# A minibinder against a DUF4251 domain-containing protein

The target is a DUF4251 domain-containing protein from Sphingobacteriaceae, and the sequence used here may represent a single domain of it.

Target sequence: MQNLLKAFLIVILFSSCFSKVKETKQSKFYFDLKGYFSNLATTLNQQNPEINKTVSKNDLKESKRIKIPNWKEELALFMEADINKPAWKDSYTKDSSSTKIIYKSNDADLKTQKIEISLTNGKPTRIHIETSADNLLYQTKENLDFYPDSLYSIQKKQTVVLLGENNYQIIGKMN

The site combines hydrophobic loops with neighbouring strands that carry both polar and nonpolar side chains. The binder is a helical miniprotein of 66 residues.

Starting binder sequence: SVIEEIEEVMKGDDPNEQLDKLVEIAERYFAKNGGIPKELLLRMAIVAQKILDKKNRRTTAGYIPQ

A model of the two together, with the target as the first chain:
């Protein structure tokens, strides 16, 4: 078969298409990351807080005290990590207790590989997410962390064939 | 030649379109030869890096330290 790269990508896209069938008032088999962060973004847009945002690429970093113009875009990676899609109903294992919920993918080809939610009195105190995207040209591995009322963190490692690795970090501190 | 095909693709301005075309060249070459020329792979990597850089700029408010 001559279109192996495209055939692989087509299979992945078709899996995503099945999730469209059930997108209205979605069945929430797992913690609703999309809803949680969408509501948070709405609240933060209304509050319009100044934050300390630190951005780094490898060893170079810069910090600024700024207001975020669009929290939906700022927290987009956290919303995009949501796993509540009908096509993925059986793609994650769940291990939970009164203080922690852990979802792990059983499919290495899915972007979201792990979600860990720490709980106190039923409310999140930390949301940790690990993602991976891998193809013939590059790998991207991300670690996302969110601590309510405190900070969000995005760590991204990208390796491009022949060109090497870059490490990125973003930290937004609410105080 | 494959080099001439690559050069024609690189005249365009859209990295996503360039990558799609380079993938098409790579698929034809792989089907015929069982491998991909290093020059083609390098060009694909450069275009992929441009695409990734655009994505990374969105979350950094347009600033990435040099």
């Amino acid at each position: 078969m001559q279109n192996l790269l495209k055939a692989f990508l087509i299979v992945i896209l078709f899996s995503s298409c099945f999730s469209k069938v059930k997108e209205t008032k979605q069945s929430k088999f797992y913690f609703d990351l999309k809803g949680y962060f969408s509501n948070l973004a709405t609240t933060l847009n209304q509050q319009n807080p100044e934050i300390n945002k630190t951005v780094s690429k490898n060893d170079l970093k810069e910090s600024k005290r700024i207001k975020i113009p669009n929290w939906k875009e700022e927290l987009a990676l956290f919303m995009e990590a949501d796993i509540n899609k009908p096509a993925w109903k059986d793609s994650y294992t769940k291990d939970s207790s009164s203080t922690k919920i852990i979802y792990k993918s059983n499919d290495a080809d899915l972007k979201t590989q792990k979600i860990e939610i720490s709980l106190t009195n039923g409310k999140p105190t930390r949301i940790h997410i690990e993602t991976s995207a891998d193809n013939l040209l590059y790998q991207t591995k991300e670690n996302l962390d969110f601590y309510p009322d405190s900070l969000y963190s995005i760590q991204k490692k990208q390796t491009v064939v022949l060109l090497g690795e870059n490490n990125y970090q973003i930290i937004g501190k609410m105080n | 030649s494959v080099i001439e095909e690559i050069e024609e693709v690189m005249k365009g301005d859209d990295p996503n379109e360039q990558l799609d075309k380079l993938v098409e060249i790579a698929e034809r070459y792989f089907a015929k030869n069982g491998g991909i020329p290093k020059e083609l792979l390098l060009r694909m990597a450069i275009v992929a890096q441009k695409i990734l850089d655009k994505k990374n700029r969105r979350t950094t408010a347009g600033y990435i330290p040099q």

At the outset, the binder's helix 3 runs from the target's loop residues Leu137, Val161, Leu162 and Leu163 toward its strand residues Lys156, Gln158 and Tyr168. The binder's C-terminal tail lies along the target strands between Val55 and Glu62.

All structures and changes in binding described here come from a computational model that scores predicted interfaces, and none is measured. Each trial applies one or more swaps to the current lead, the best design up to that point.

## Helix 2 and the tail

Trial 1 swaps binder glutamate 27 to threonine, and predicted binding is unchanged. Neither side chain at this helix 2 position keeps a steady contact with the target, which probably explains why losing the charge matters little. The starting design remains the current lead.

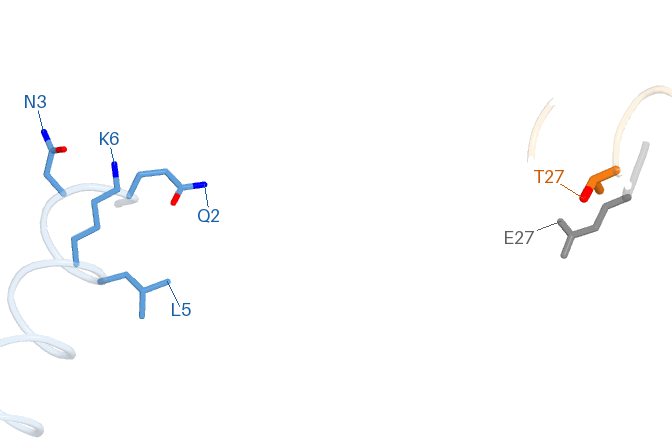
Glutamate 27 to threonine near target Gln2, Asn3, Leu5 and Lys6, with the old side chain gray, the new one orange and target residues blue. The close-ups each come from a single predicted structure, whose polar contacts are dashed; the text counts only contacts that most of the models share.

In trial 2, binder proline 65 to leucine has a neutral predicted effect. The tail proline rests against target Val55, Ser56, Leu60, Lys61 and Glu62, of which leucine retains only Leu60 and Glu62. Binder Ile64 now reaches target Val55, and binder Ile46 meets target Leu163, possibly offsetting the loss. The swap is not kept.

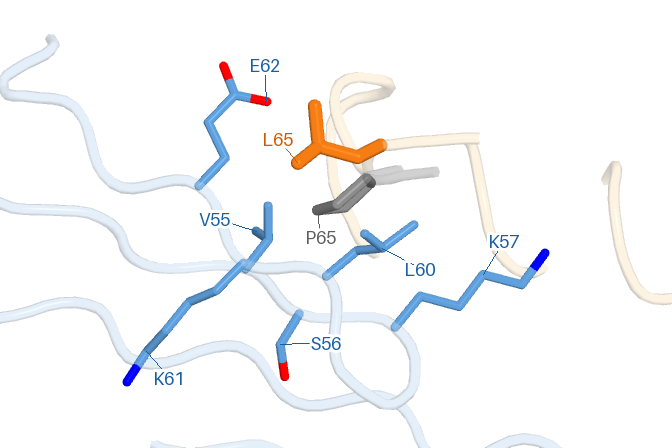
Proline 65 to leucine, with target Val55, Ser56, Lys57, Leu60, Lys61 and Glu62.

Trial 3 moves to helix 3 with binder alanine 48 to tryptophan, and predicted binding is sharply reduced. The alanine sits against target Leu137, whereas the tryptophan variant cannot be placed reliably on the target. A methyl group in direct contact may leave too little room for an indole ring. Ala48 stays.

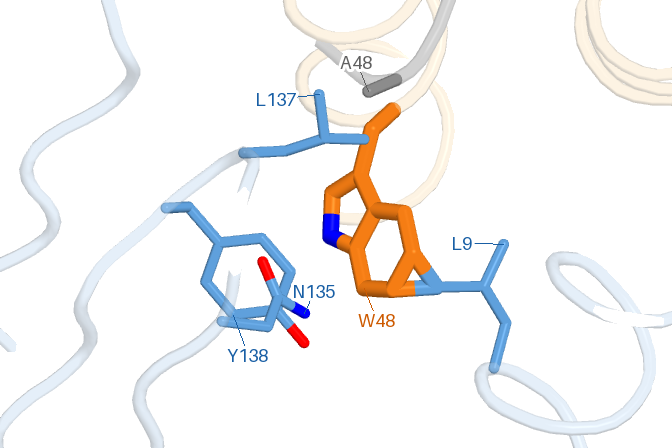
Alanine 48 to tryptophan, with target Leu9, Asn135, Leu137 and Tyr138.

Trial 4 returns to the tail with binder proline 65 to tyrosine, leaving predicted binding about the same. Tyrosine gives up the proline's contacts and only grazes target Lys57, while binder Ile64 trades Lys57 for target Glu62. The swap is not adopted. Taken with the leucine variant, it suggests that the proline's broad contact contributes less than its extent implies.

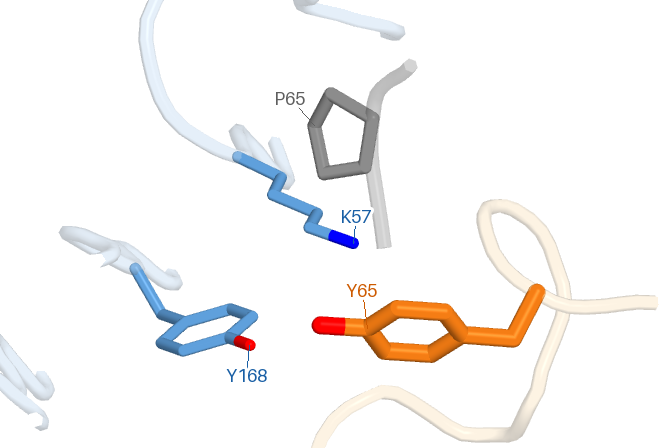
Proline 65 to tyrosine, with the old binder laid onto the new pose and target Lys57 and Tyr168 drawn.

## The face of helix 3 and the adjoining helix

Trial 5, binder glutamine 49 to tyrosine, is far inferior by the score. Tyrosine preserves the glutamine's contact with target Leu163 and adds a hydrogen bond to target Lys57, so the contacts do not explain the drop. An extra hydrogen bond is no guarantee of a better prediction, and Gln49 is retained.

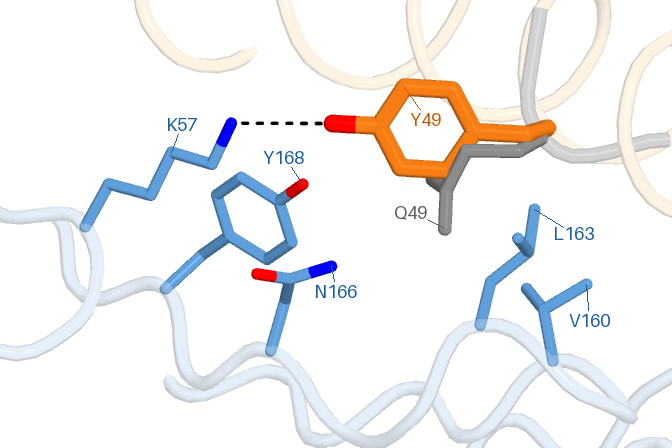
Glutamine 49 to tyrosine, with target Lys57, Val160, Leu163, Asn166 and Tyr168.

Trial 6 pairs binder glutamate 24 to lysine with leucine 52 to valine, and the predicted effect is strongly negative. In the current lead, Glu24 on helix 2 has no lasting target contact, while Leu52 on helix 3 lies against target Tyr138 and Gln158. The variant's binding mode is uncertain. The shorter valine may fail to reach those residues, although the charge reversal could also contribute. Both swaps are dropped.

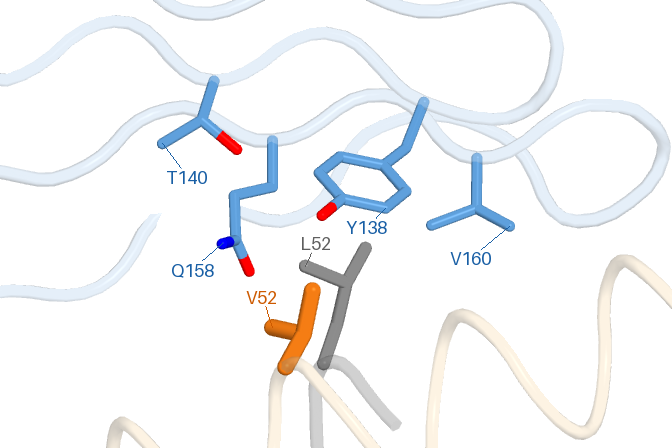
Leucine 52 to valine, with target Tyr138, Thr140, Gln158 and Val160.

Trial 7 combines binder alanine 45 to leucine with leucine 52 to isoleucine, and predicted binding falls steeply. Ala45 normally nestles against target Val161 and Leu163, but the model finds no dependable arrangement for this variant. Leucine may crowd those loop residues, and the branching of isoleucine may fit poorly beside target Tyr138. The two effects cannot be separated, and neither swap is carried forward.

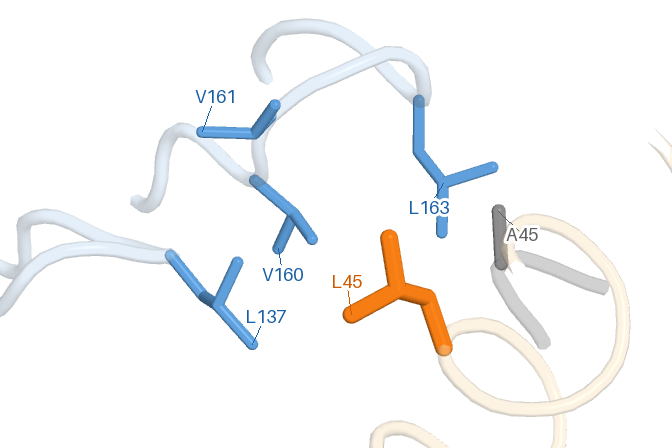
Alanine 45 to leucine, with target Leu137, Val160, Val161 and Leu163.

In trial 8, binder glutamate 27 to glutamine and phenylalanine 30 to tyrosine together leave predicted binding unchanged. These helix 2 positions make no persistent contact with the target before or after, consistent with their tolerance of conservative swaps. The current lead stands.

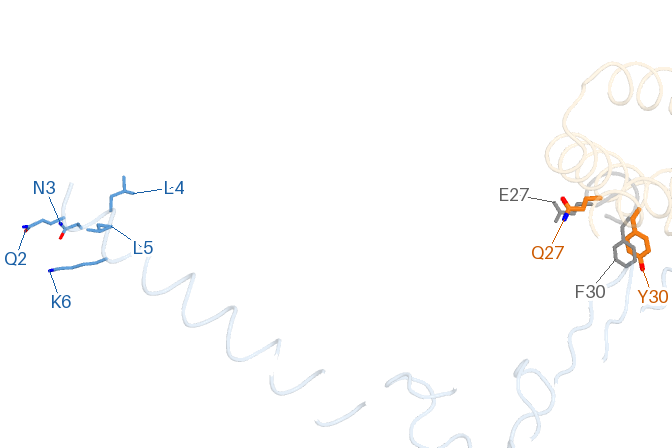
Glutamate 27 to glutamine and phenylalanine 30 to tyrosine, with target Gln2, Asn3, Leu4, Leu5 and Lys6.

Trial 9 swaps binder alanine 48 to arginine, with a large negative predicted effect. Where alanine meets target Leu137, arginine yields no trustworthy model of the complex and is discarded. Arginine and tryptophan differ in chemistry but are both large, so limited space is the simplest inference. A charge beside a leucine may add to the cost.

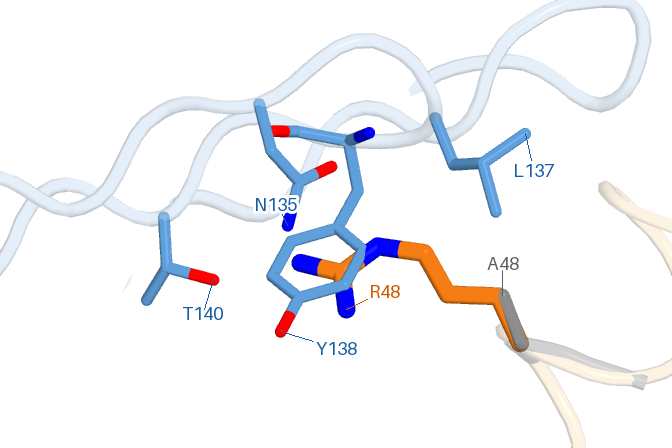
Alanine 48 to arginine, with the variant laid onto the earlier design's pose and target Asn135, Leu137, Tyr138 and Thr140 drawn.

With binder leucine 52 to serine in trial 10, predicted binding is greatly reduced. The placement of the binder becomes uncertain, and the swap is rejected. A small polar side chain presumably cannot replace the hydrophobic surface that leucine offers to target Tyr138 and Gln158. Unlike the paired trials, this one isolates position 52 as important to the prediction.

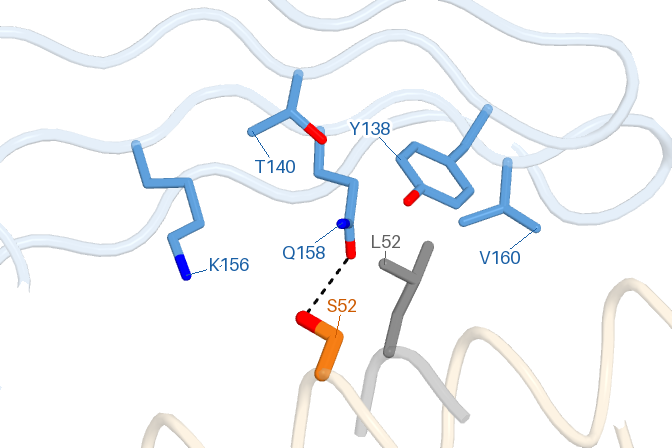
Leucine 52 to serine, with target Tyr138, Thr140, Lys156, Gln158 and Val160.

Trial 11 swaps binder alanine 45 to valine, and the variant is markedly inferior by the score. Valine still meets target Val161 and Leu163, and binder Ala48 gains target Tyr138, but binder Leu42 loses target Leu162. Even this modest added bulk may disturb how the helix sits against the loop. The starting design is still the current lead.

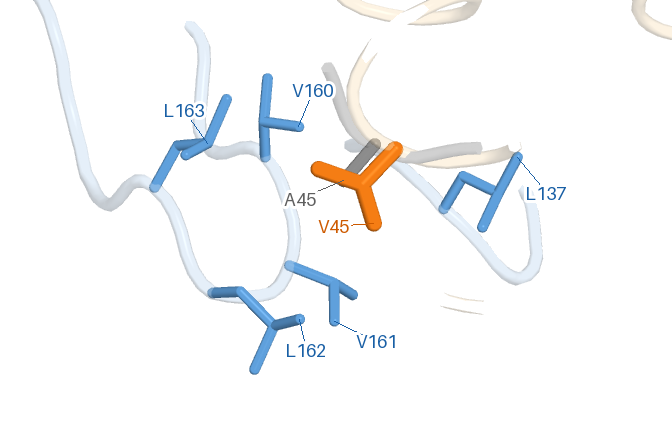
Alanine 45 to valine, with target Leu137, Val160, Val161, Leu162 and Leu163.

## The tail and the target's strands

In trial 12, binder isoleucine 64 to leucine improves predicted binding. Isoleucine touches only target Lys57, whereas leucine lies across Val55, Ser56, Lys57, Leu60, Lys61 and Glu62 and forms a backbone hydrogen bond to Glu62. It takes over much of the surface occupied by binder Pro65, which releases Val55, Leu60 and Lys61.

The whole pose shifts as well. Binder Arg58 forms a salt bridge with target Glu80, binder Thr59 reaches target Ile170, and binder Ala48 meets target Tyr138. Leucine branches farther from the backbone than isoleucine, which may let the tail settle more closely onto the strands. This variant becomes the current lead.

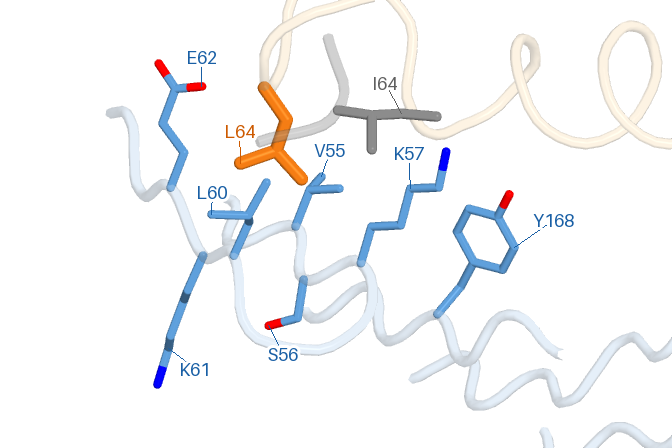
Isoleucine 64 to leucine, with target Val55, Ser56, Lys57, Leu60, Lys61, Glu62 and Tyr168.

## The hydrophobic loops and the ends of helix 3

Trial 13 joins binder alanine 26 to threonine with alanine 45 to methionine, and the predicted effect is heavily negative. Position 26, on helix 2, makes no steady target contact in either form. Methionine adds target Val160 to the alanine's contacts, but binder Leu42 loses target Leu162 and binder Gln49 loses target Leu163. The resemblance to the valine variant points to crowding at position 45, though a contribution from Thr26 cannot be excluded. Neither swap is kept.

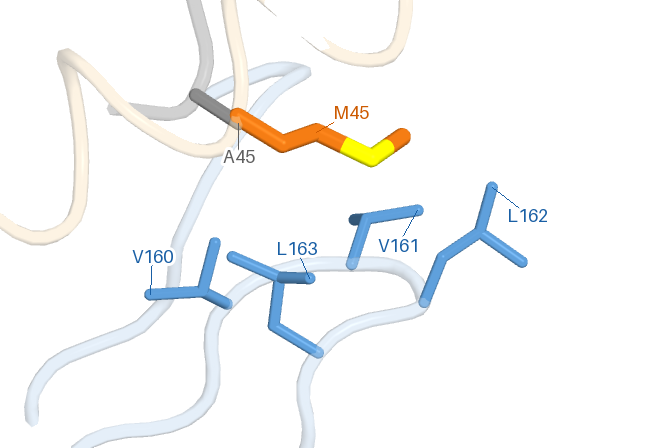
Alanine 45 to methionine, with target Val160, Val161, Leu162 and Leu163.

Trial 14 pairs binder valine 23 to tyrosine with threonine 59 to histidine, and the result is superior by the score. On helix 2, Tyr23 reaches target Leu137, where valine has no steady contact. Near the end of helix 3, His59 preserves the threonine's backbone hydrogen bond to target Lys53 and its contacts with Glu74 and Ile170. It adds target Leu77 and Ile154 and a hydrogen bond to the backbone of Glu74, while binder Thr60 lets go of Ile170.

The tyrosine ring plausibly covers more of the hydrophobic loop, and the histidine ring offers both a flat surface and hydrogen bonding to a mixed pocket. Neither swap is tested alone, so the credit belongs to the pair, and both enter the current lead.

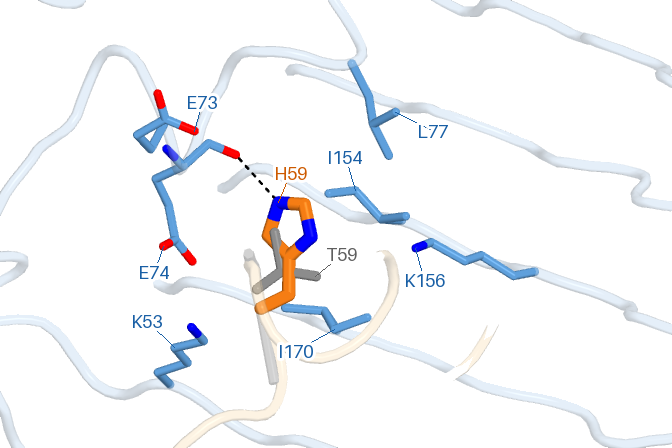
Threonine 59 to histidine, with target Lys53, Glu73, Glu74, Leu77, Ile154, Lys156 and Ile170.

Trial 15 swaps binder leucine 41 to tyrosine, and predicted binding is essentially unchanged. This helix 3 leucine touches target Leu162 in the current lead, and tyrosine extends to Leu137 and Val161 as well. The position accommodates a ring, but the contacts do not reveal why the wider coverage brings no predicted gain. Leu41 stays.

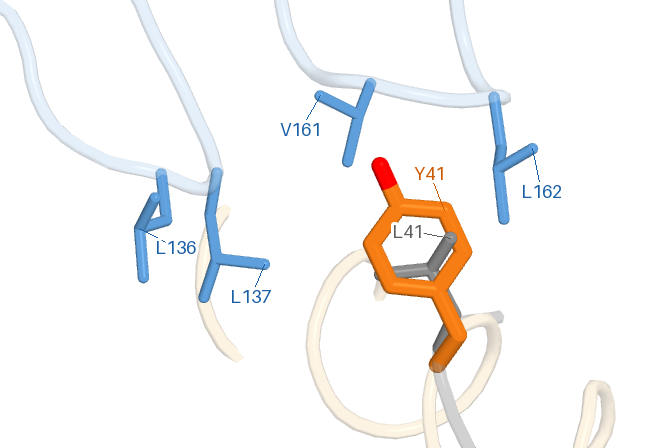
Leucine 41 to tyrosine, with target Leu136, Leu137, Val161 and Leu162.

## The interface as a whole

The best design is that of trial 14, carrying valine 23 to tyrosine, threonine 59 to histidine and isoleucine 64 to leucine. Its predicted binding is greatly improved over the start, and its interface is modelled with confidence.

Final binder sequence: SVIEEIEEVMKGDDPNEQLDKLYEIAERYFAKNGGIPKELLLRMAIVAQKILDKKNRRHTAGYLPQ

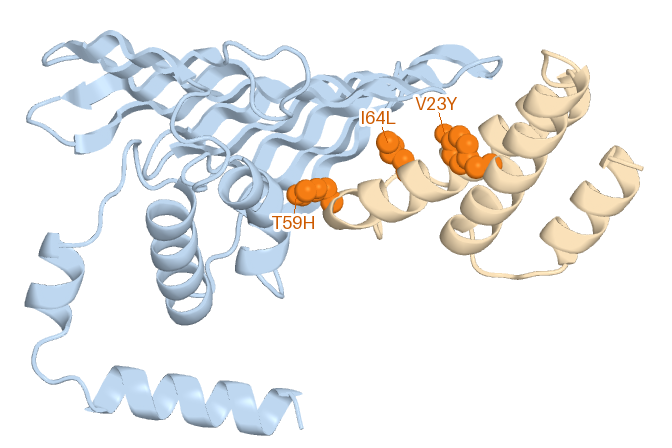
The whole final complex, with the target pale blue, the binder pale orange and the side chains that differ from the start as orange spheres.

The predictions favor a closely fitted helix 3, with alanine at binder positions 45 and 48 against the target's hydrophobic loops and leucine at 52 against target Tyr138 and Gln158. Around this core, binder Leu19, Tyr23 and Met44 cover target Leu137, and binder Leu41 and Leu42 cover target Leu162.

Farther along, the model favors leucine over isoleucine at binder position 64, spread across the target strands, and His59 between the target's helix and strands, the latter in combination with Tyr23. Binder Asn56 hydrogen-bonds to target Lys156, Gln158 and Tyr168, binder Arg58 forms salt bridges with target Glu73 and Glu80, and binder Tyr63 lies against the strands, although no trial tests these three positions.

The predictions argue against added bulk at binder positions 45 and 48, a small polar residue at 52 and tyrosine at 49. The swaps tried at 27, 30, 41 and 65 are tolerated without predicted benefit.